The target is a protein from Balneolales that contains a regulator of ribonuclease activity B domain, and the sequence here may cover just one domain: MKAINDKGFYPDFGYRPAEPERPIVFYIELYEESSAYYLAARLQKEHWEVNVMPAGSCWILLAHALASPDQQTISDLCDYLSDLSEFYGGSFKRWELNSLS

The binder is a nanobody, numbered sequentially along its chain, and it starts as: QVQLVESGGGLVRPGGSLRLSCAASGSFKFILFMGWYRQAPGKQRELVARIYPDDKTRYADSVKGRFTISRDNAKNAVYLQMNSLKPEDTAVYYCNALIRGRGFSDYWGQGTQVTVSS

The predicted pose of the binder on its target:
């Protein structure tokens, strides 16, 4: 468990001791239905599993993927999805580990 | 299995130039970005430069105008041209990439030393 407690990385070889990849879900809010489906199509091309559902006056896009639960990896994915969401007129909201695996 | 292999570090005088190279090898589906971090003795690791698949770039303020990141998609490689080097650029430079294999992970090279000294 040492790798998770470090704020850095392990530069000994071209790799780091890996935490097992975990199912992670990312939540994105879109304010137009077409924007939600355009973003979903873009993410599907990048091999994300996506679901879009209405939520009152907006649409929620769920993006699922396996990922290393390392702080760096999660932060990088959040930054990527936040930038991409903004491009499509949406907003990245949160992420969570999928406890159902 | 993904590996990042770096090269190009060394010793240079202030005002000199170096070019770092990094190539990703192995089996993977997609690279979300590649770039470099650096870490000087006694300091925290910092992002130096990053390039995305659409060639959008991001630089640390301290290197803007002096460093240029570029990529070669055919080789899955990234390059950092470092000009007008200063003693404060002295650090170990690490190649970094966020890559989709079965899932997403950050990958890191072993690091290459850059030393700027008169």
């Amino acid at each position: 468990m040492k790798a998770i407690n470090d704020k850095g990385f392990y530069p000994d070889f071209g790799y780091r001791p890996a935490e097992p990849e975990r199912p992670i879900v990312f939540y994105i809010e879109l304010y137009e239905e077409s924007s939600a489906y355009y973003l979903a199509a873009r993410l599907q091309k990048e091999h994300w599993e996506v679901n879009v559902m209405p939520a009152g006056s907006c649409w929620i896009l769920l993006a699922h993927a396996l990922a290393s639960p390392d702080q760096q990896t999660i932060s990088d994915l959040c930054d990527y999805l936040s930038d991409l969401s903004e491009f499509y007129g949406g907003s990245f909201k949160r992420w969570e580990l999928n406890s159902l695996s | 299995q993904v590996q990042l292999v770096e090269s190009g570090g060394g010793l240079v005088r202030p005002g000199g130039s170096l070019r770092l190279s990094c190539a990703a090898s192995g089996s993977f589906k997609f690279i979300l970005f590649m770039g470099w971090y650096r870490q000087a003795p006694g300091k925290q690791r910092e992002l130096v430069a990053r390039i995305y698949p659409d060639d959008k770039t991001r630089y640390a303020d301290s290197v803007k105008g002096r460093f240029t990141i570029s990529r070669d998609n055919a080789k899955n490689a990234v390059y950092l041209q470092m000009n007008s080097l200063k003693p404060e650029d002295t650090a170990v430079y690490y190649c970094n990439a966020l890559i989709r294999g079965r899932g997403f992970s950050d990958y890191w090279g072993q690091g290459t030393q850059v030393t700027v000294s008169s």

The target's site combines helical residues, including E46, Q72, T73, D76, L77, Y80 and D83, with strand residues A65 to A67 and loop residues such as E21, H47, W48 and S68. Nothing here is measured: all structures and effects on binding are model predictions. Each step mutates the working design, the best so far, and is compared with it.

Step 1. F30A shrinks a CDR1 residue resting against the target's E46. True or false: the variant would outperform the starting design.

Result: True, by a wide predicted margin, and it becomes the working design. A30 still touches E46, and the binder's L32 now does too. Removing the bulky ring may let the loop settle against the helix.

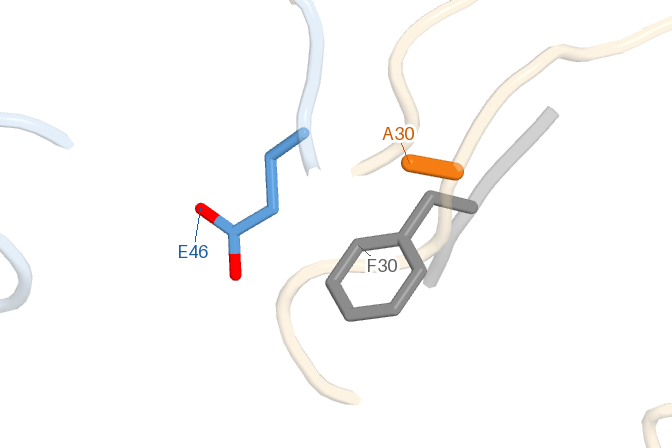
F30A beside the target's E46, with the old side chain gray, the new one orange and target residues blue. In every panel, a dashed line is a polar contact in that particular model; the discussion ignores those that don't recur across predictions.

Step 2. G103N/F104Y alters CDR3, where G103's backbone hydrogen-bonds to the target's E21. F104 nestles among the target's W48, A65, A67 and L77, pairing backbones with L66 and S68. Does this reduce predicted affinity?

Result: Yes, sharply. The binder can no longer be placed reliably. The loop may need glycine's flexibility, or the hydrophobic pocket may reject a hydroxyl.

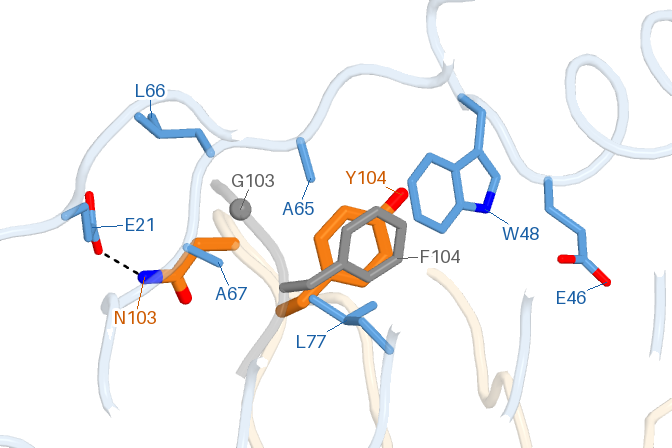
G103N/F104Y with the target's E21, W48, A65, A67 and L77.

Step 3. K29T shortens a CDR1 residue lying against the target's H47. Is it expected to increase affinity?

Result: No, a decrease is expected. T29 only grazes H47, probably lacking the reach to replace the contact lysine makes in this design.

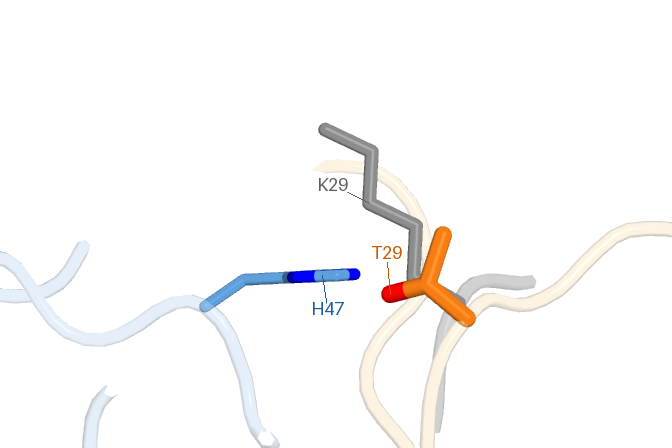
K29T near the target's H47.

Step 4. L32K/R100Y replaces a leucine touching the target's E46 and Y80, and an arginine that leans on the target's H47 and hydrogen-bonds to its backbone. True or false: the variant would outperform the working design.

Result: False, it is predicted to underperform. K32 bonds to E46's backbone but leaves Y80, while Y100 touches H47 without the hydrogen bond. The binder's K29, A30 and L98 also lose contacts, suggesting looser packing.

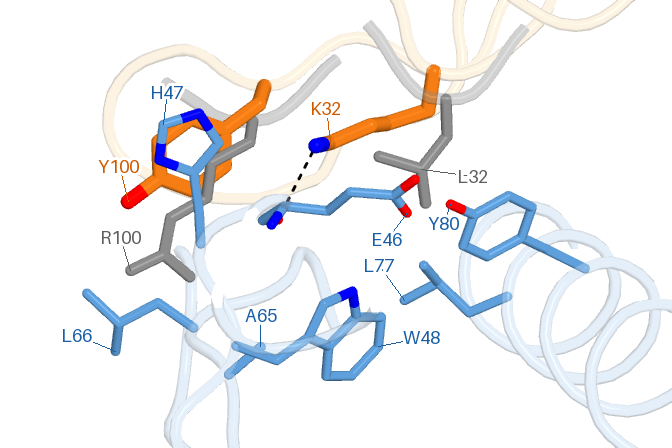
L32K/R100Y with the target's E46, H47 and Y80.

Step 5. D106N neutralizes a CDR3 residue that touches the target's Q72, hydrogen-bonds to T73 and sits near the like-charged D76. Does it reduce affinity?

Result: No, predicted affinity seems steady, and D106 stays. N106 turns the repulsion into a hydrogen bond with D76, but contacts lost by the binder's K29, A30 and L98 may offset that.

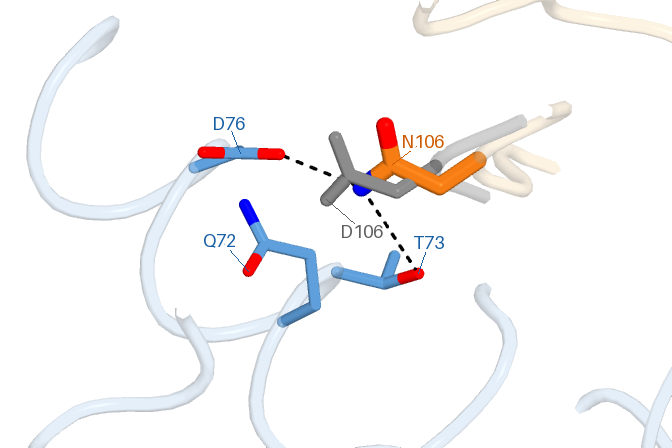
D106N with the target's Q72, T73 and D76.

Step 6. S105V/D106F replaces a serine that skims the target's S68 and T73, along with the aspartate bonded to T73. Is affinity expected to increase?

Result: No, a large decrease is expected, with no dependable binding arrangement. Two hydrophobic side chains probably suit this polar patch poorly.

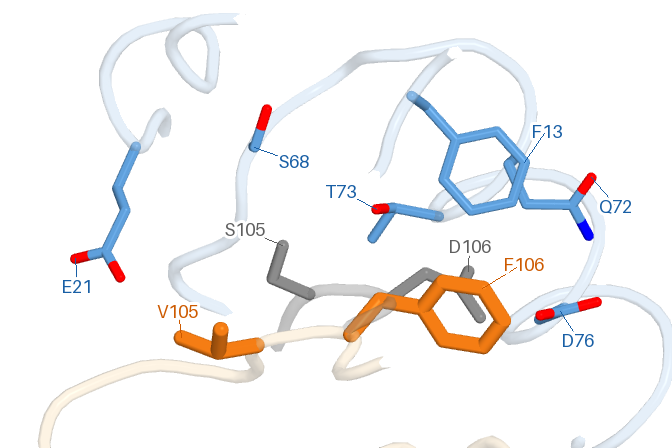
S105V/D106F with the target's S68, Q72, T73 and D76.

Step 7. A30G/L32Q changes two CDR1 residues touching the target's E46, with L32 also meeting the target's Y80. True or false: the variant would bind better.

Result: False, it is predicted to bind less well. Q32 keeps Y80 and hydrogen-bonds to E46, but G30 has no lasting contact and the binder's K29 leaves the target's H47. A floppier, more polar loop may be responsible.

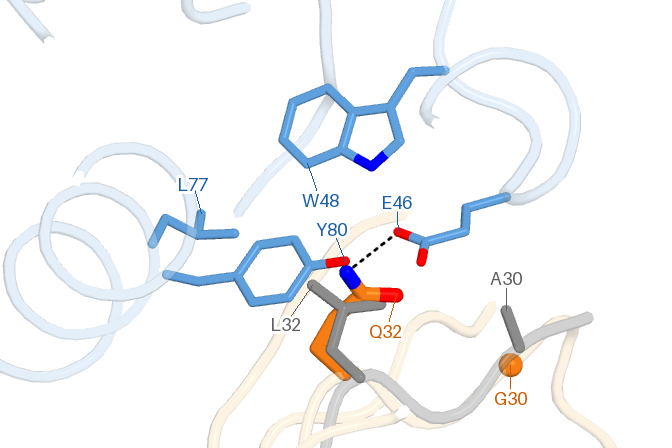
A30G/L32Q with the target's E46 and Y80.

Step 8. R50N/S105N replaces a CDR2 arginine salt-bridged to the target's D76, and the serine near the target's S68 and T73. Does it reduce predicted affinity?

Result: Yes, greatly. N105 hydrogen-bonds to the target's E21, but N50 loses touch and the binder's D106 gives up its backbone bond to T73. The missing salt bridge is a plausible cause, though it is not tested alone.

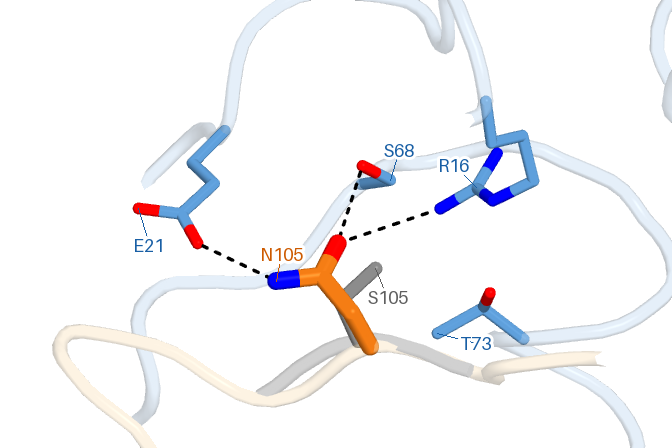
S105N with the target's E21, S68 and T73.

Step 9. S105R/D106N changes the same lightly engaged serine and the aspartate beside the target's T73 and D76. Is an increase in affinity expected?

Result: Yes, and both mutations enter the working design. R105 forms a salt bridge with the target's E21, bonds to E19's backbone and rests on S68, while N106 hydrogen-bonds to T73 and D76. Since D106N alone ties, the arginine's reach into this acidic loop probably supplies the gain.

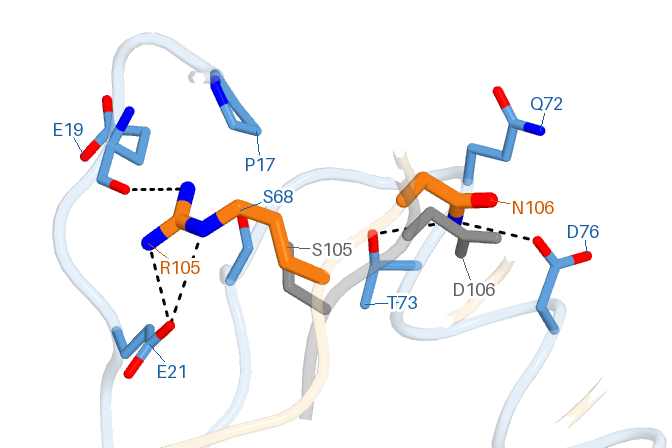
S105R/D106N with the target's E19, E21, S68, T73 and D76.

Step 10. K56L/R105F removes the binder's salt bridges to the target's D83 and E21, respectively. True or false: the variant would outperform the working design.

Result: False, it is predicted to fall far behind. L56 meets the target's F87 and F105 lies against E21, but the binder shifts and its F104 loses the backbone pairing with the target's S68. Nonpolar contact seems a poor trade for charge pairing here.

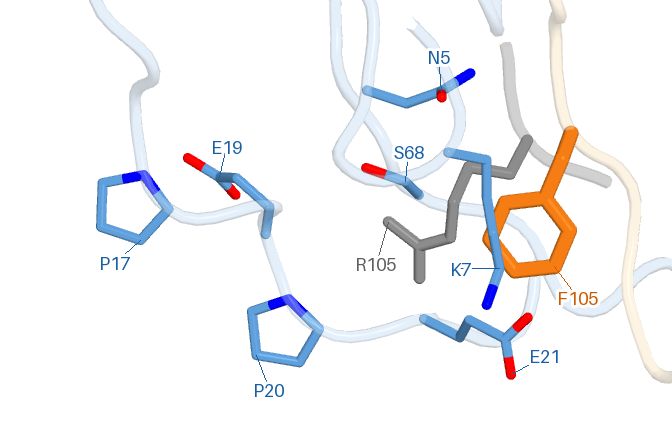
R105F with the target's E19, E21 and S68.

Step 11. Y52F removes the hydroxyl from a CDR2 residue that brushes the target's Y80. Does it reduce affinity?

Result: No, the predictions are about level, and Y52 stays. F52 brushes Y80 just as lightly, so the hydroxyl seems to matter little at this stage. The binder's K56 loses its bridge to the target's D83 without evident cost.

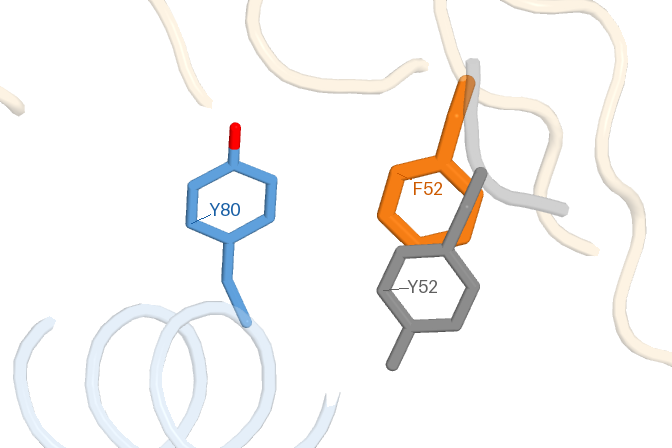
Y52F near the target's Y80.

Step 12. R50T/G103N changes the arginine paired with the target's D76 and the glycine bonded to the target's E21. Is affinity expected to rise?

Result: No, a steep drop is expected, and the model finds no convincing placement. Both positions have figured in earlier losing pairs, so the lost charge, a stiffer loop or both could be responsible.

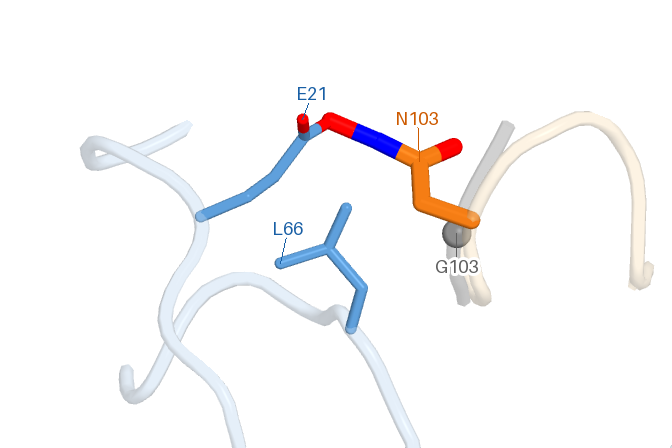
G103N with the target's E21 and L66.

Step 13. G103R/N106Y enlarges that glycine and the asparagine bonded to the target's T73 and D76. True or false: the variant would bind better.

Result: False, it is predicted to do much worse. R103 gains a salt bridge with the target's E21 and Y106 bonds to D76, but T73 is released. The binder moves, and its F104 leaves the target's A67. The added bulk probably unseats CDR3.

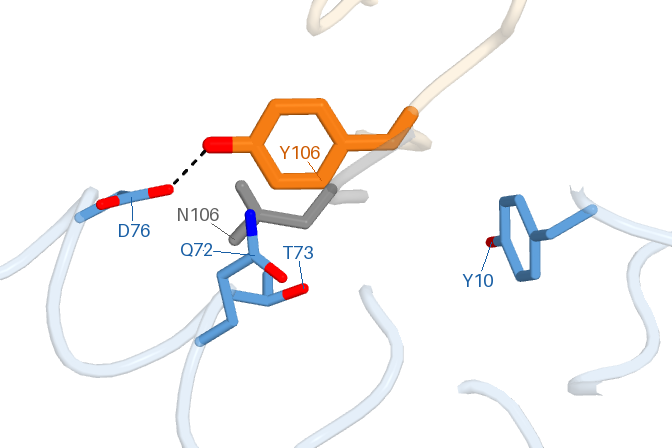
N106Y with the target's Q72, T73 and D76.

Step 14. F104L/Y107L replaces the ring in the target's hydrophobic pocket and a tyrosine with no regular target contact. Does it reduce predicted affinity?

Result: Yes, markedly. L104 keeps the target's W48, L77 and L66 but loses A65, A67 and the S68 pairing, and the binder shifts. Leucine probably underfills the pocket, though L107, still out of contact, could affect the loop's shape.

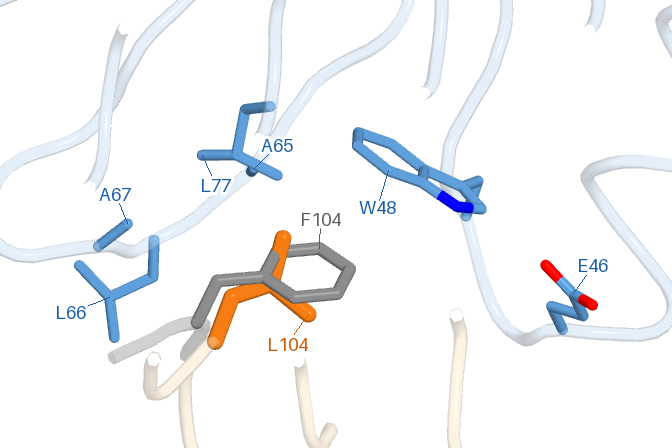
F104L with the target's W48, A65, L66, A67 and L77.

Step 15. L32P/Y52R changes two residues at the target's Y80, which L32 rests on and Y52 only grazes. Is affinity expected to increase?

Result: No, a decrease is expected. R52 lies against Y80 and bridges to the target's D83, but the binder's R58 loses its own bridge there. P32 falls out of contact and the binder shifts, perhaps because proline distorts CDR1.

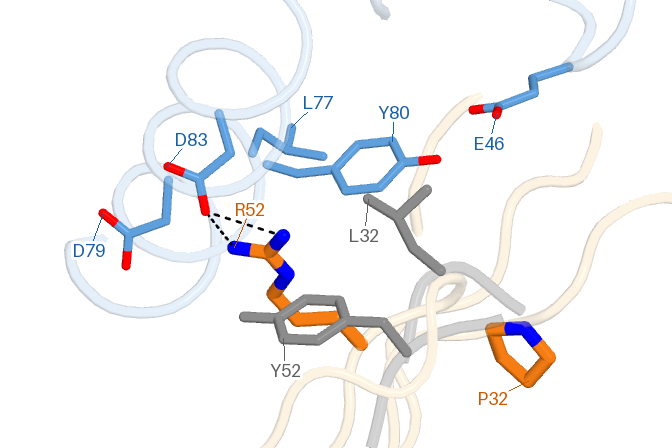
L32P/Y52R with the target's Y80 and D83.

Step 16. K29T/R100F replaces a lysine that by now has no stable contact, and the arginine that touches the target's H47 and bonds to the backbones of E46 and H47. True or false: the variant would outperform the working design.

Result: True, it is predicted to do better, and both mutations are kept. F100 lies against H47, which T29 just skims. The binder repositions, its L32, F33 and Y37 gaining the target's E46, Y80 and D76, respectively. This new fit may outweigh the lost bonds, and K29 no longer has the contact it had in step 3, but neither mutation can be credited alone.

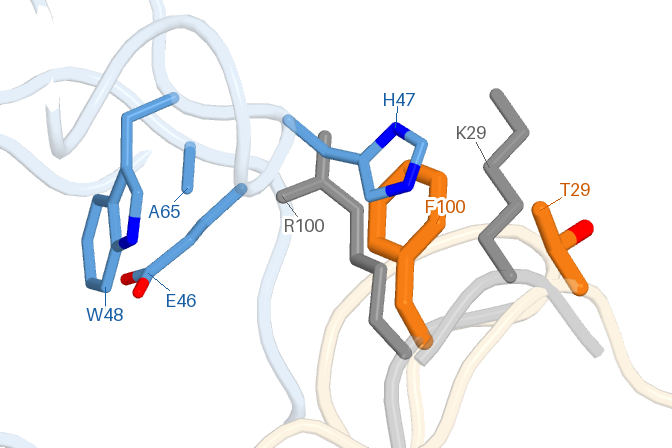
K29T/R100F with the target's E46, H47 and W48.

Step 17. R58K/F100Y changes a CDR2 arginine that touches the target's D79 and bridges to D83, and the ring on the target's H47. Does it reduce affinity?

Result: No, predicted affinity holds steady, and neither mutation is adopted. K58 keeps the D83 bridge and Y100 keeps H47, so these similar side chains appear to do the same jobs.

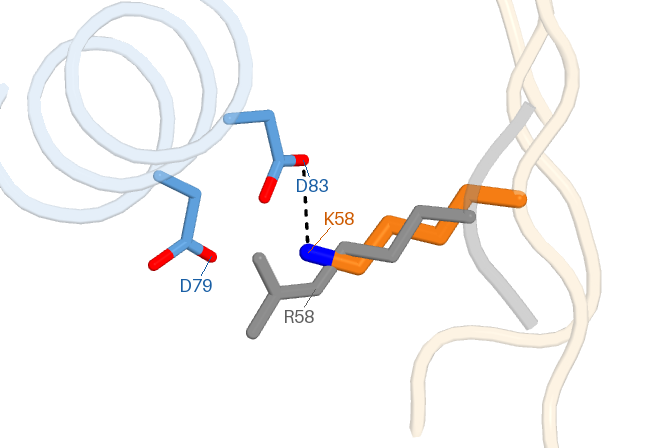
R58K with the target's D79 and D83.

Step 18. R58K/F100L again swaps the arginine paired with the target's D83, now with leucine replacing the ring on the target's H47. Is affinity expected to increase?

Result: No, little change is expected, and the working design stands. K58 holds D83 and L100 still meets H47, suggesting that this contact needs no aromatic ring.

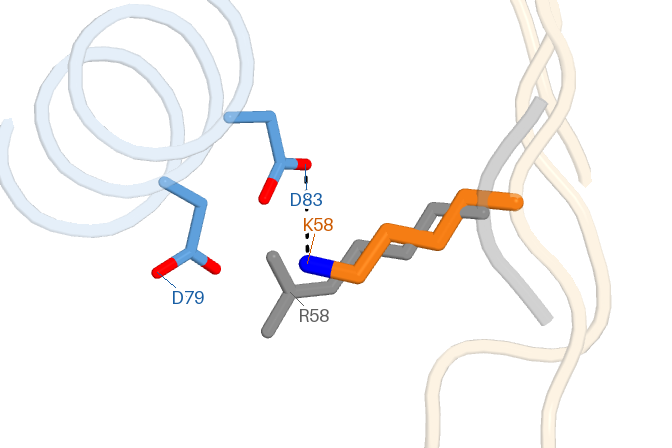
R58K beside the target's D79 and D83.

The best design comes from step 16 and carries K29T/F30A/R100F/S105R/D106N. It is predicted to bind far better than the start, with a confidently modelled interface: QVQLVESGGGLVRPGGSLRLSCAASGSFTAILFMGWYRQAPGKQRELVARIYPDDKTRYADSVKGRFTISRDNAKNAVYLQMNSLKPEDTAVYYCNALIFGRGFRNYWGQGTQVTVSS

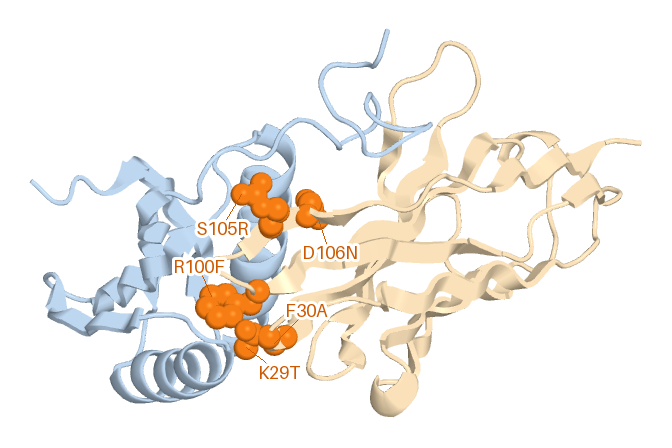
The whole final complex, with the target pale blue, the binder pale orange and side chains that differ from the start as orange spheres.

The predictions favor a binder with a hydrophobic anchor surrounded by partners for the target's acidic residues. In CDR3, that means F104 filling the target's W48, A65, A67 and L77 pocket, with glycine at 103 beside it. They favor arginine at binder position 105 for the target's E21, and a compact polar residue at 106 for T73. In CDR2, they favor R50 facing the target's D76 and D79, and either arginine or lysine at 58 facing D83.

In CDR1, the predictions prefer alanine to phenylalanine at 30, and leucine at 32 against the target's E46 and Y80. In the final setting, binder position 100 appears to accept phenylalanine, tyrosine or leucine against the target's H47.

The changes to avoid, mostly judged from paired mutations, are replacing the binder's G103, F104 or L32, removing its R50 charge, and putting hydrophobic or aromatic side chains at 105 or 106. A new salt bridge or hydrogen bond is no assurance of a predicted gain when established contacts are lost with it.